# Tuning a minibinder against Spro_4027

Spro_4027 is a UPF0301 family protein from Enterobacterales, and the chain used here may be a single domain of it. Its binding site is made mostly of β-strands, bordered by loops and a few helical residues.

Target: MNLQHHFLIAMPSLQDPRFKRSVIYVCEHNEDGAMGLVINKPVEQFTVETVLSKLKIMPQARDPAISLDKPVFAGGPLADDRGFILHTPRKGFGSSIQISPDTMITTSKDVLETLGTPEQPDDVLVALGYAGWEKGQLEQEVLENAWLTIEADTDILFHTPIASRWREAANRLGIDICSIANHAGHA

Starting minibinder: MTKKEKRIKFLKFLLKFFMRLFGVEGEEVFDNETDEDFAGEDKEFITKKDVFRLYKKLKEVENE

Folding the sequences together gives this model.
């Protein structure tokens, strides 16, 4: 089982408050474990502009048509003071790997220096912290129906409204996950 | 597997992922490094200093 470049969609039965109704983008999955980023839990009152201000980063040649009032996500409980940027492919960033033909993950500040300018990647998602699974853990959680899984698409990752991502990811499987949540509450 | 063995494998998994992110070929490059060797690298989201600290944590857990 390799779920790299897949969404994990929390089933309603998953009650861990850190992952309840979450959508996770899987960045790495192999025989030794998995790593992913929650993409639908914004940090309250915390935007890309907030991150740039805290790091004292002043992007050059700002395009005022490009908003920095974009959410930053609580990506998971591990290393939650460190940032990761999911983005559409762009070469030249320092600490970067390609996850799929359509996605890269970068953690060097050079990508932050492009935000709000014409040089930024076409689509970006900024997360603080990550989720991790030990060897066999993610596979067992999928087998126990804690997660639905689907190959990721960049529309849900970057464009779908945050509040809709959980429902829309399940809809791609033909599943009305809100209906499942209501029946679980009436059992 | 024991809780210690699971933790060691997970730390190794994370270390390999972050080493790939930073273009580091093998963890043995950290055997002779110290915190002082990375003192000037606190300028990025995740830095080589964070990867070195993860390596040190792995070695601490292995020796518990």
């Amino acid at each position: 089982m390799n779920l790299q470049h897949h969404f994990l969609i929390a089933m309603p039965s998953l009650q861990d408050p850190r992952f309840k109704r979450s959508v996770i983008y899987v960045c790495e999955h192999n025989e030794d474990g998995a790593m992913g980023l929650v993409i639908n839990k914004p940090v309250e009152q915390f935007t890309v502009e907030t991150v740039l201000s805290k790091l004292k980063i002043m992007p050059q040649a700002r395009d005022p048509a490009i908003s920095l009032d974009k959410p930053v996500f609580a990506g998971g409980p591990l290393a939650d003071d460190r940032g990761f940027i999911l983005h559409t492919p762009r070469k030249g960033f320092g600490s970067s790997i390609q996850i799929s033909p359509d996605t890269m993950i970068t953690t060097s500040k050079d990508v932050l220096e492009t935000l709000g300018t014409p040089e930024q990647p076409d689509d970006v998602l900024v997360a603080l912290g990550y989720a991790g699974w030990e060897k066999g853990q993610l596979e067992q959680e999928v087998l126990e129906n804690a997660w639905l899984t689907i190959e990721a698409d960049t529309d849900i990752l970057f464009h779908t409204p945050i509040a809709s991502r959980w429902r829309e990811a399940a809809n791609r499987l033909g599943i009305d996950i809100c209906s499942i949540a209501n029946h679980a509450g009436h059992a | 597997m024991t809780k210690k063995e699971k933790r060691i494998k997970f730390l190794k998994f994370l270390l390999k992922f972050f080493m790939r992110l930073f273009g580091v070929e093998g963890e043995e490059v950290f055997d002779n490094e110290t915190d002082e060797d990375f003192a000037g690298e606190d300028k990025e989201f995740i830095t080589k200093k964070d990867v070195f600290r993860l390596y040190k944590k792995l070695k601490e857990v292995e020796n518990e």

The binder's first helix lies along the target's strands, and a loop around binder position 45 touches the site near the target's G83 and T107. All structures and binding effects here are computed, and none has been tested experimentally. Each mutant is made from the baseline, the best design so far, and compared with it. Replacements are always in the binder.

## 1. F13L + K43L

F13, in the first helix, rests against the target's E28, N30 and D32 through M35. K43 is a loop residue with no lasting contact.

Computed binding goes down, and the model cannot place the binder confidently. Leucine may be too small to cover that broad patch, though K43L could also contribute.

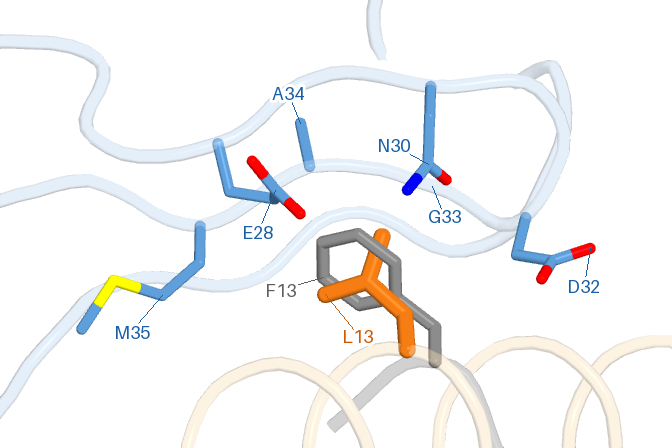
F13L near the target's E28, N30 and D32 through M35, with the old side chain gray, the new one orange and target residues blue. Only one of the repeated predictions is pictured each time, with dashes for its possible hydrogen bonds; the text follows the consensus of the predictions, so the two can differ.

## 2. L21N + F45L

L21, in the first helix, lies on the target's S95, S96, I97 and T107. The loop residue F45 nestles among the target's V51, L55, G83, I85, T107 and L112.

Computed binding goes down sharply, leaving no reliable docked structure. One nonpolar contact turns polar while another shrinks, and either could be responsible.

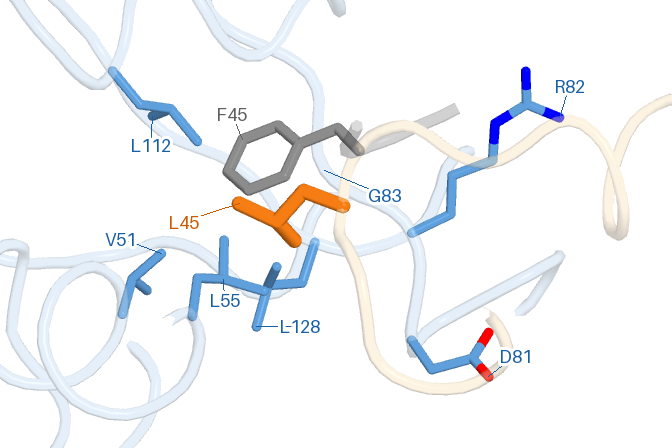
F45L with the target's V51, L55, G83 and L112.

## 3. F10I + E44D

The helical F10 sits against the target's L78, G132, W133 and E134. E44, in the loop, only grazes the target's R82 and K109.

The pair sends computed binding far down, and the binder's position becomes uncertain. A branched isoleucine may not lie against this glycine-containing strand as a flat ring can, but the shorter acid is also a suspect.

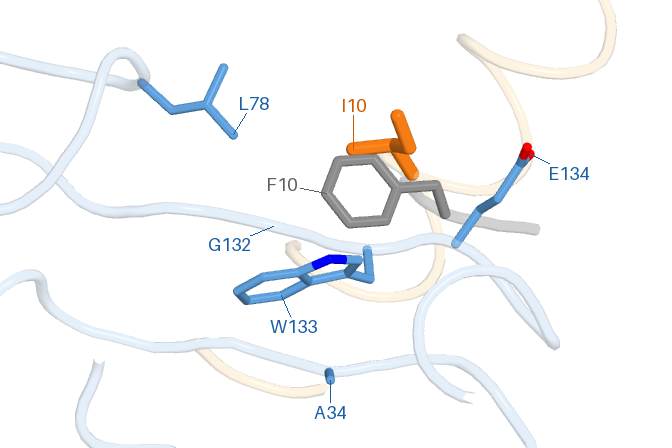
F10I beside the target's L78, G132, W133 and E134.

## 4. E41D + F45L

Both positions are in the loop. E41 has no steady partner, while F45 occupies the largely nonpolar patch around the target's L55, I85 and L112.

Computed binding goes up, and this mutant becomes the baseline. D41 forms a salt bridge with the target's K109. L45 touches the target's G83, F84, I85 and L112 and makes a backbone hydrogen bond with G83, although binder K16 loses its salt bridge to target D32.

A smaller side chain may let the loop approach the strand more closely. The replacements share the credit, but the result points to L21N as the likelier problem in mutant 2.

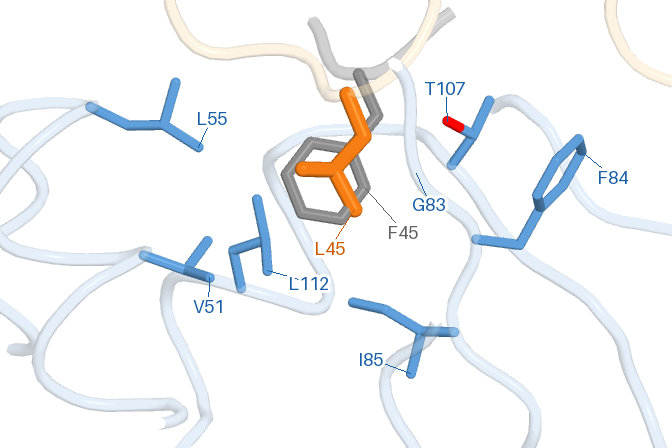
F45L among the target's L55, G83, F84, I85, T107 and L112.

## 5. K6L + R7K

K6 and R7, early in the first helix, both brush the target's E134.

Again computed binding goes up, and both replacements are carried forward. L6 and K7 remain at the fringe. However, binder K9 now rests against target K135 without the earlier close approach of their charges, and L45 reaches target T107. Removing a positive charge near K135 may ease repulsion.

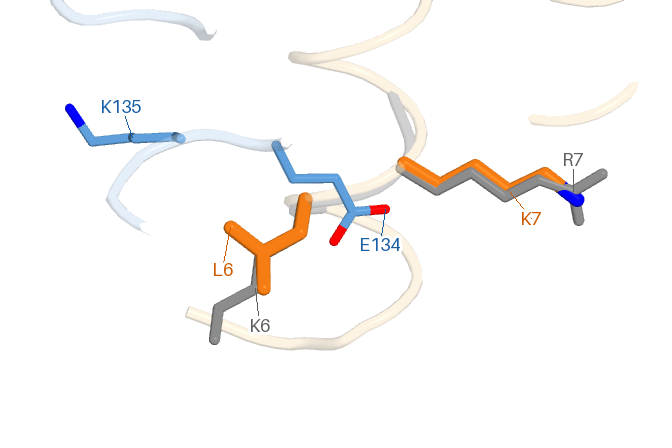
K6L and R7K near the target's E134 and K135.

## 6. L6Q + F18V

L6 lightly touches the target's E134 and K135. Further along the helix, F18 meets the target's aromatic F84 and Y130.

Computed binding goes down steeply, with no trustworthy placement of the binder. Valine probably cannot reach across those rings, though L6Q is not cleared.

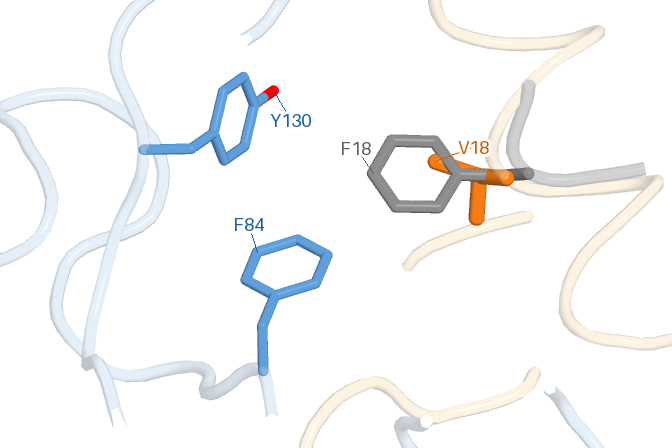
F18V facing the target's F84 and Y130.

## 7. F18L + L45F

F18 again starts against the target's F84 and Y130. L45 touches the target's G83, F84, I85, T107 and L112, with backbone hydrogen bonds to G83 and T107.

The modeled complex loses its definition as computed binding goes far down. Leucine may be a poor stand-in for the ring at 18, and restoring phenylalanine at 45 may crowd the loop.

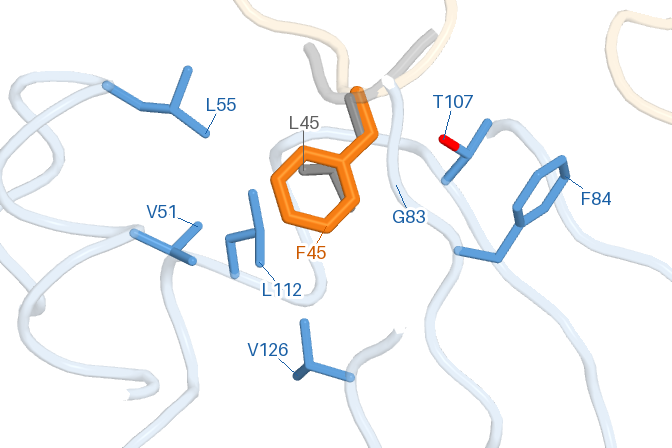
L45F with the target's G83, F84, T107 and L112.

## 8. L14I + F22D

In the first helix, L14 contacts the target's Y130, and F22 covers the target's S95 and T107.

Computed binding goes down. I14 keeps Y130 and adds target M35, while D22 hydrogen-bonds to S95. Binder F17 and L21 gain target I105, but L21 leaves S95, L45 leaves F84, and binder I46 loses its backbone hydrogen bond to T107. The cost may come from placing a charge at the interface or from a β-branched residue in the helix.

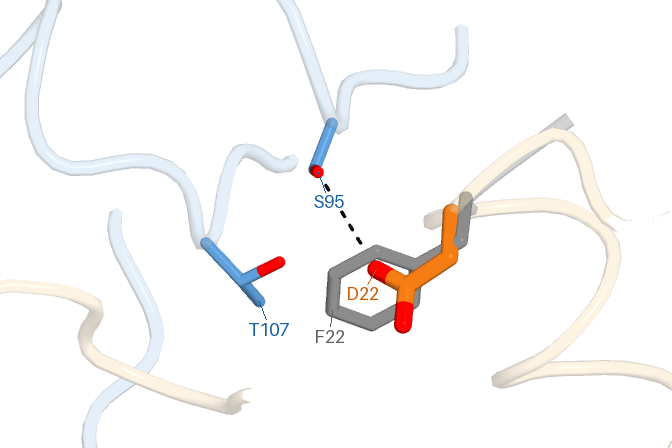
F22D next to the target's S95 and T107.

## 9. F17T + E44D

The helical F17 lies over the target's E28, M35 and I97. In this baseline, E44 touches the target's S108 and K109 and hydrogen-bonds to the K109 backbone.

Here computed binding goes down a long way. T17 hydrogen-bonds to E28 but reaches neither M35 nor I97. D44 keeps the K109 bond and adds one from its backbone to target R82, while binder F22 and I46 lose a contact and a bond, respectively, with T107. The new polar contacts probably cannot repay the lost nonpolar burial.

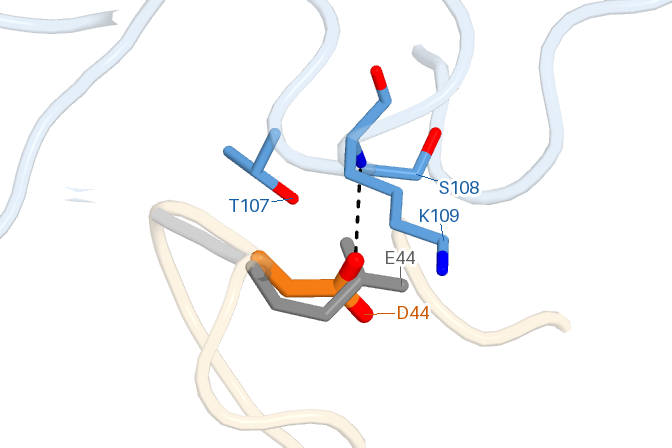
E44D alongside the target's T107, S108 and K109.

## 10. F10M + F18L

F10 contacts the target's L78 and G132 through E134, and F18 contacts its F84 and Y130.

With both rings gone, computed binding goes down heavily and no dependable complex emerges. Both new side chains are hydrophobic, which suggests that shape and size also matter at one or both positions.

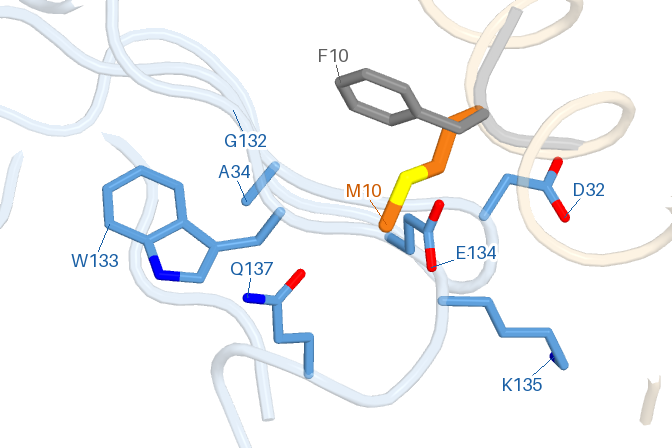
F10M, laid onto the earlier design's pose, near the target's G132, W133 and E134.

## 11. F22N + D35E

F22 rests on the target's S95 and T107. The binder's D35 is a loop residue with no regular target contact.

Computed binding goes up, making this the new baseline. N22 only skims S95, and E35 finds no partner. Binder L21 trades its packing on S95 for a backbone hydrogen bond, and binder D42 and K43 gain backbone hydrogen bonds to target K109. L45 gives up the target's F84 and I85.

The binder seems to settle slightly differently, though neither replacement can be credited alone. A neutral amide may suit this polar edge better than the aspartate of mutant 8.

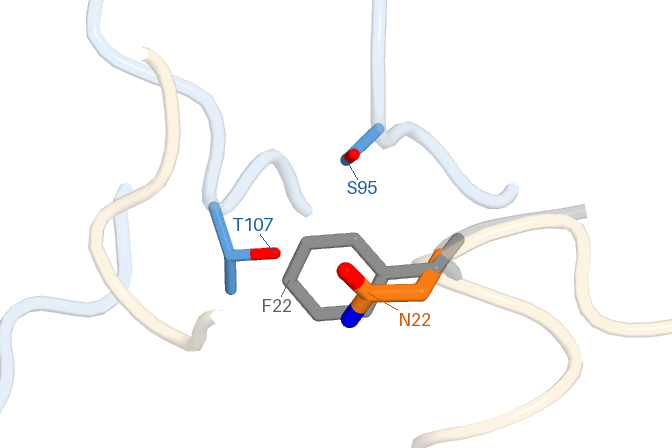
F22N next to the target's S95 and T107.

## 12. F13I + D42W

F13 spans the target's stretch from E28 to M35, and the backbone of loop residue D42 hydrogen-bonds to target K109.

Computed binding goes far down, and the docking is unreliable. Like leucine, isoleucine may cover too little at 13. A bulky tryptophan could also disturb the loop.

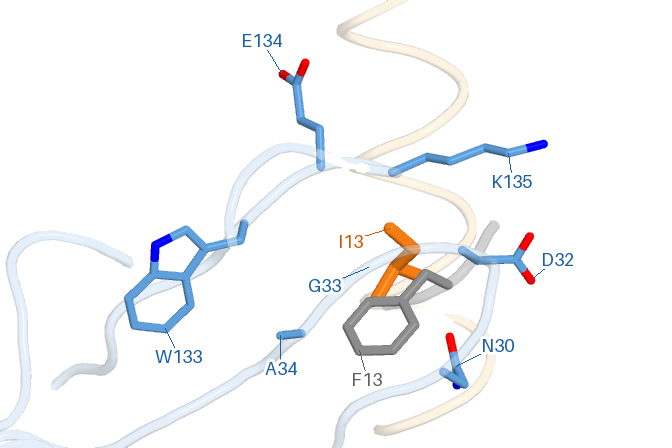
F13I near the target's N30, D32, G33 and A34.

## 13. T2S + E33M

The binder's T2 and E33 both lie in loops without steady target contacts.

Computed binding stays about level, so the baseline is kept. Neither new residue engages the target, consistent with positions outside the interface.

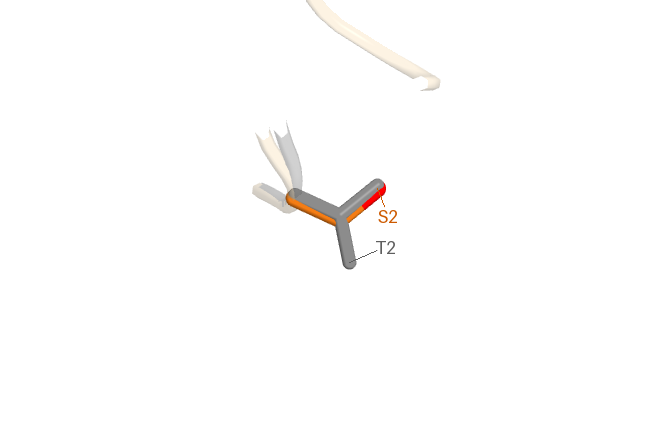
T2S, with no target residue close enough to be drawn.

## 14. F10Q + F13V

These helical neighbors together cover the target's L78, G132 through E134, and the patch from E28 to M35.

Replacing both takes computed binding far down, with no clear binding position. A polar glutamine and a small valine probably leave much of that surface uncovered.

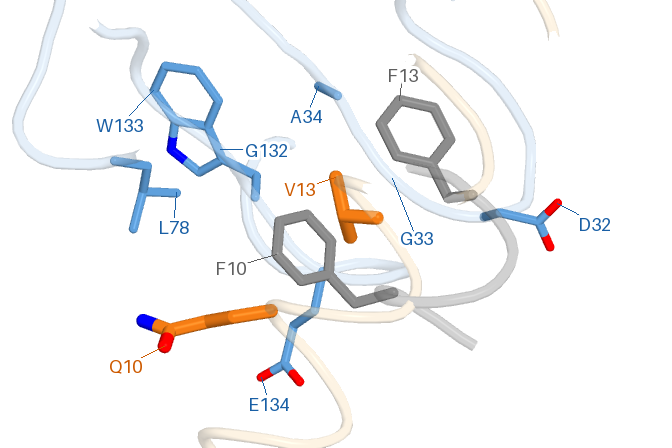
F10Q and F13V with the target's D32, G33, A34, L78, G132, W133 and E134.

## 15. M1W + K7R

M1, at the binder's tip, lies against target K135. The helical K7 just brushes target E134.

Computed binding goes down sharply. W1 and R7 keep the same partners, so local contacts do not explain the drop. Farther away, the backbone hydrogen bonds from binder L21 to S95 and from D42 and K43 to K109 disappear. L21 returns to packing on S95, and binder E44 moves to the target's L55 and G83, suggesting a less favorable loop position.

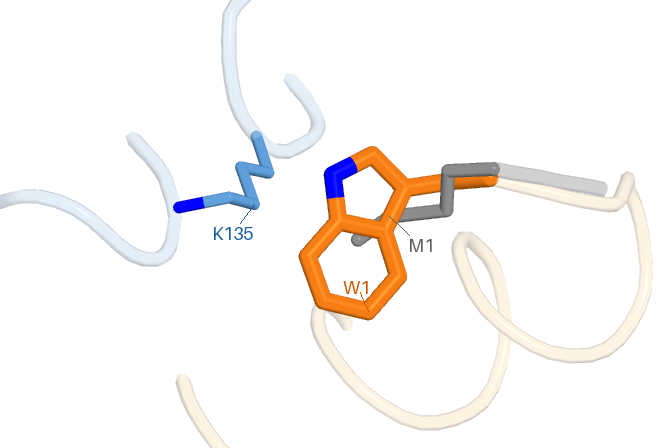
M1W beside the target's K135.

## 16. L21T + K43V

L21 touches the target's S96, I97 and T107, and its backbone hydrogen-bonds to S95. K43 pairs backbone to backbone with target K109.

Computed binding goes down by a wide margin, and the model finds no convincing complex. As with asparagine, a smaller polar residue at 21 probably sacrifices nonpolar contact. Valine might also constrain the loop.

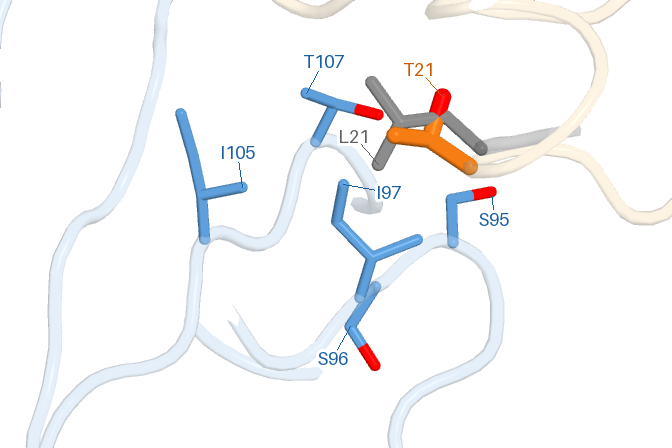
L21T among the target's S95, S96, I97 and T107.

## 17. T2S + D42E

T2 has no consistent target partner, while D42 uses its backbone to bond with target K109.

There is little change in computed binding, and the baseline stays. S2 remains free, E42 keeps the bond, and L45 adds contact with target S108. Since the bond comes from the backbone, the acid's length probably matters little.

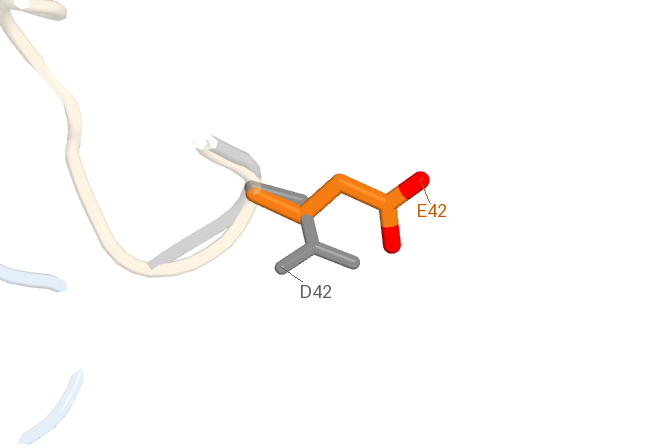
D42E, with no target residue close enough to be drawn.

## What this target wants

The best design is mutant 11, which carries K6L + R7K + F22N + D35E + E41D + F45L. Its predicted binding is far better than that of the starting design, and its interface is modeled with confidence.

Final minibinder: MTKKELKIKFLKFLLKFFMRLNGVEGEEVFDNETEEDFAGDDKELITKKDVFRLYKKLKEVENE

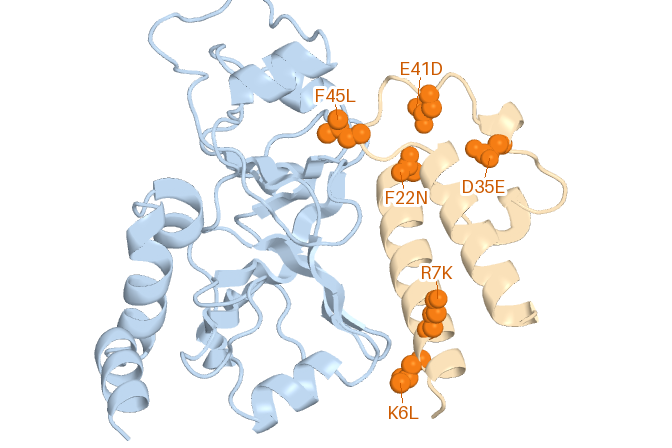
The final complex, with the target pale blue, the binder pale orange and side chains that differ from the start as orange spheres.

The predictions favor a nonpolar helix face with phenylalanines at binder positions 10, 13, 17 and 18. F10 covers the target's L78 and G132 through E134, F13 the patch from E28 to M35, F17 M35 and I97, and F18 F84 and Y130. Leucines at 14 and 21 complete that face. Every mutant that changes one of these six positions lowers computed binding, although each carries two replacements.

In the binder's loop, the predictions favor leucine at 45, backbone hydrogen bonds to the target's T107 and K109, and either acid at 42. I46 and E44 add contacts, and both mutants that shorten E44 fare poorly. At the edges, the best design has a neutral N22, L6 and K7 near the target's E134, and salt bridges from binder K9, R20 and D50 to the target's D32, E28 and R82. Binder positions 2 and 33 appear tolerant.

The modeling argues against shrinking the helix's aromatic residues or making position 21 polar. More tentatively, it also disfavors a negative charge at 22 and bulky rings at 1, 42 and 45.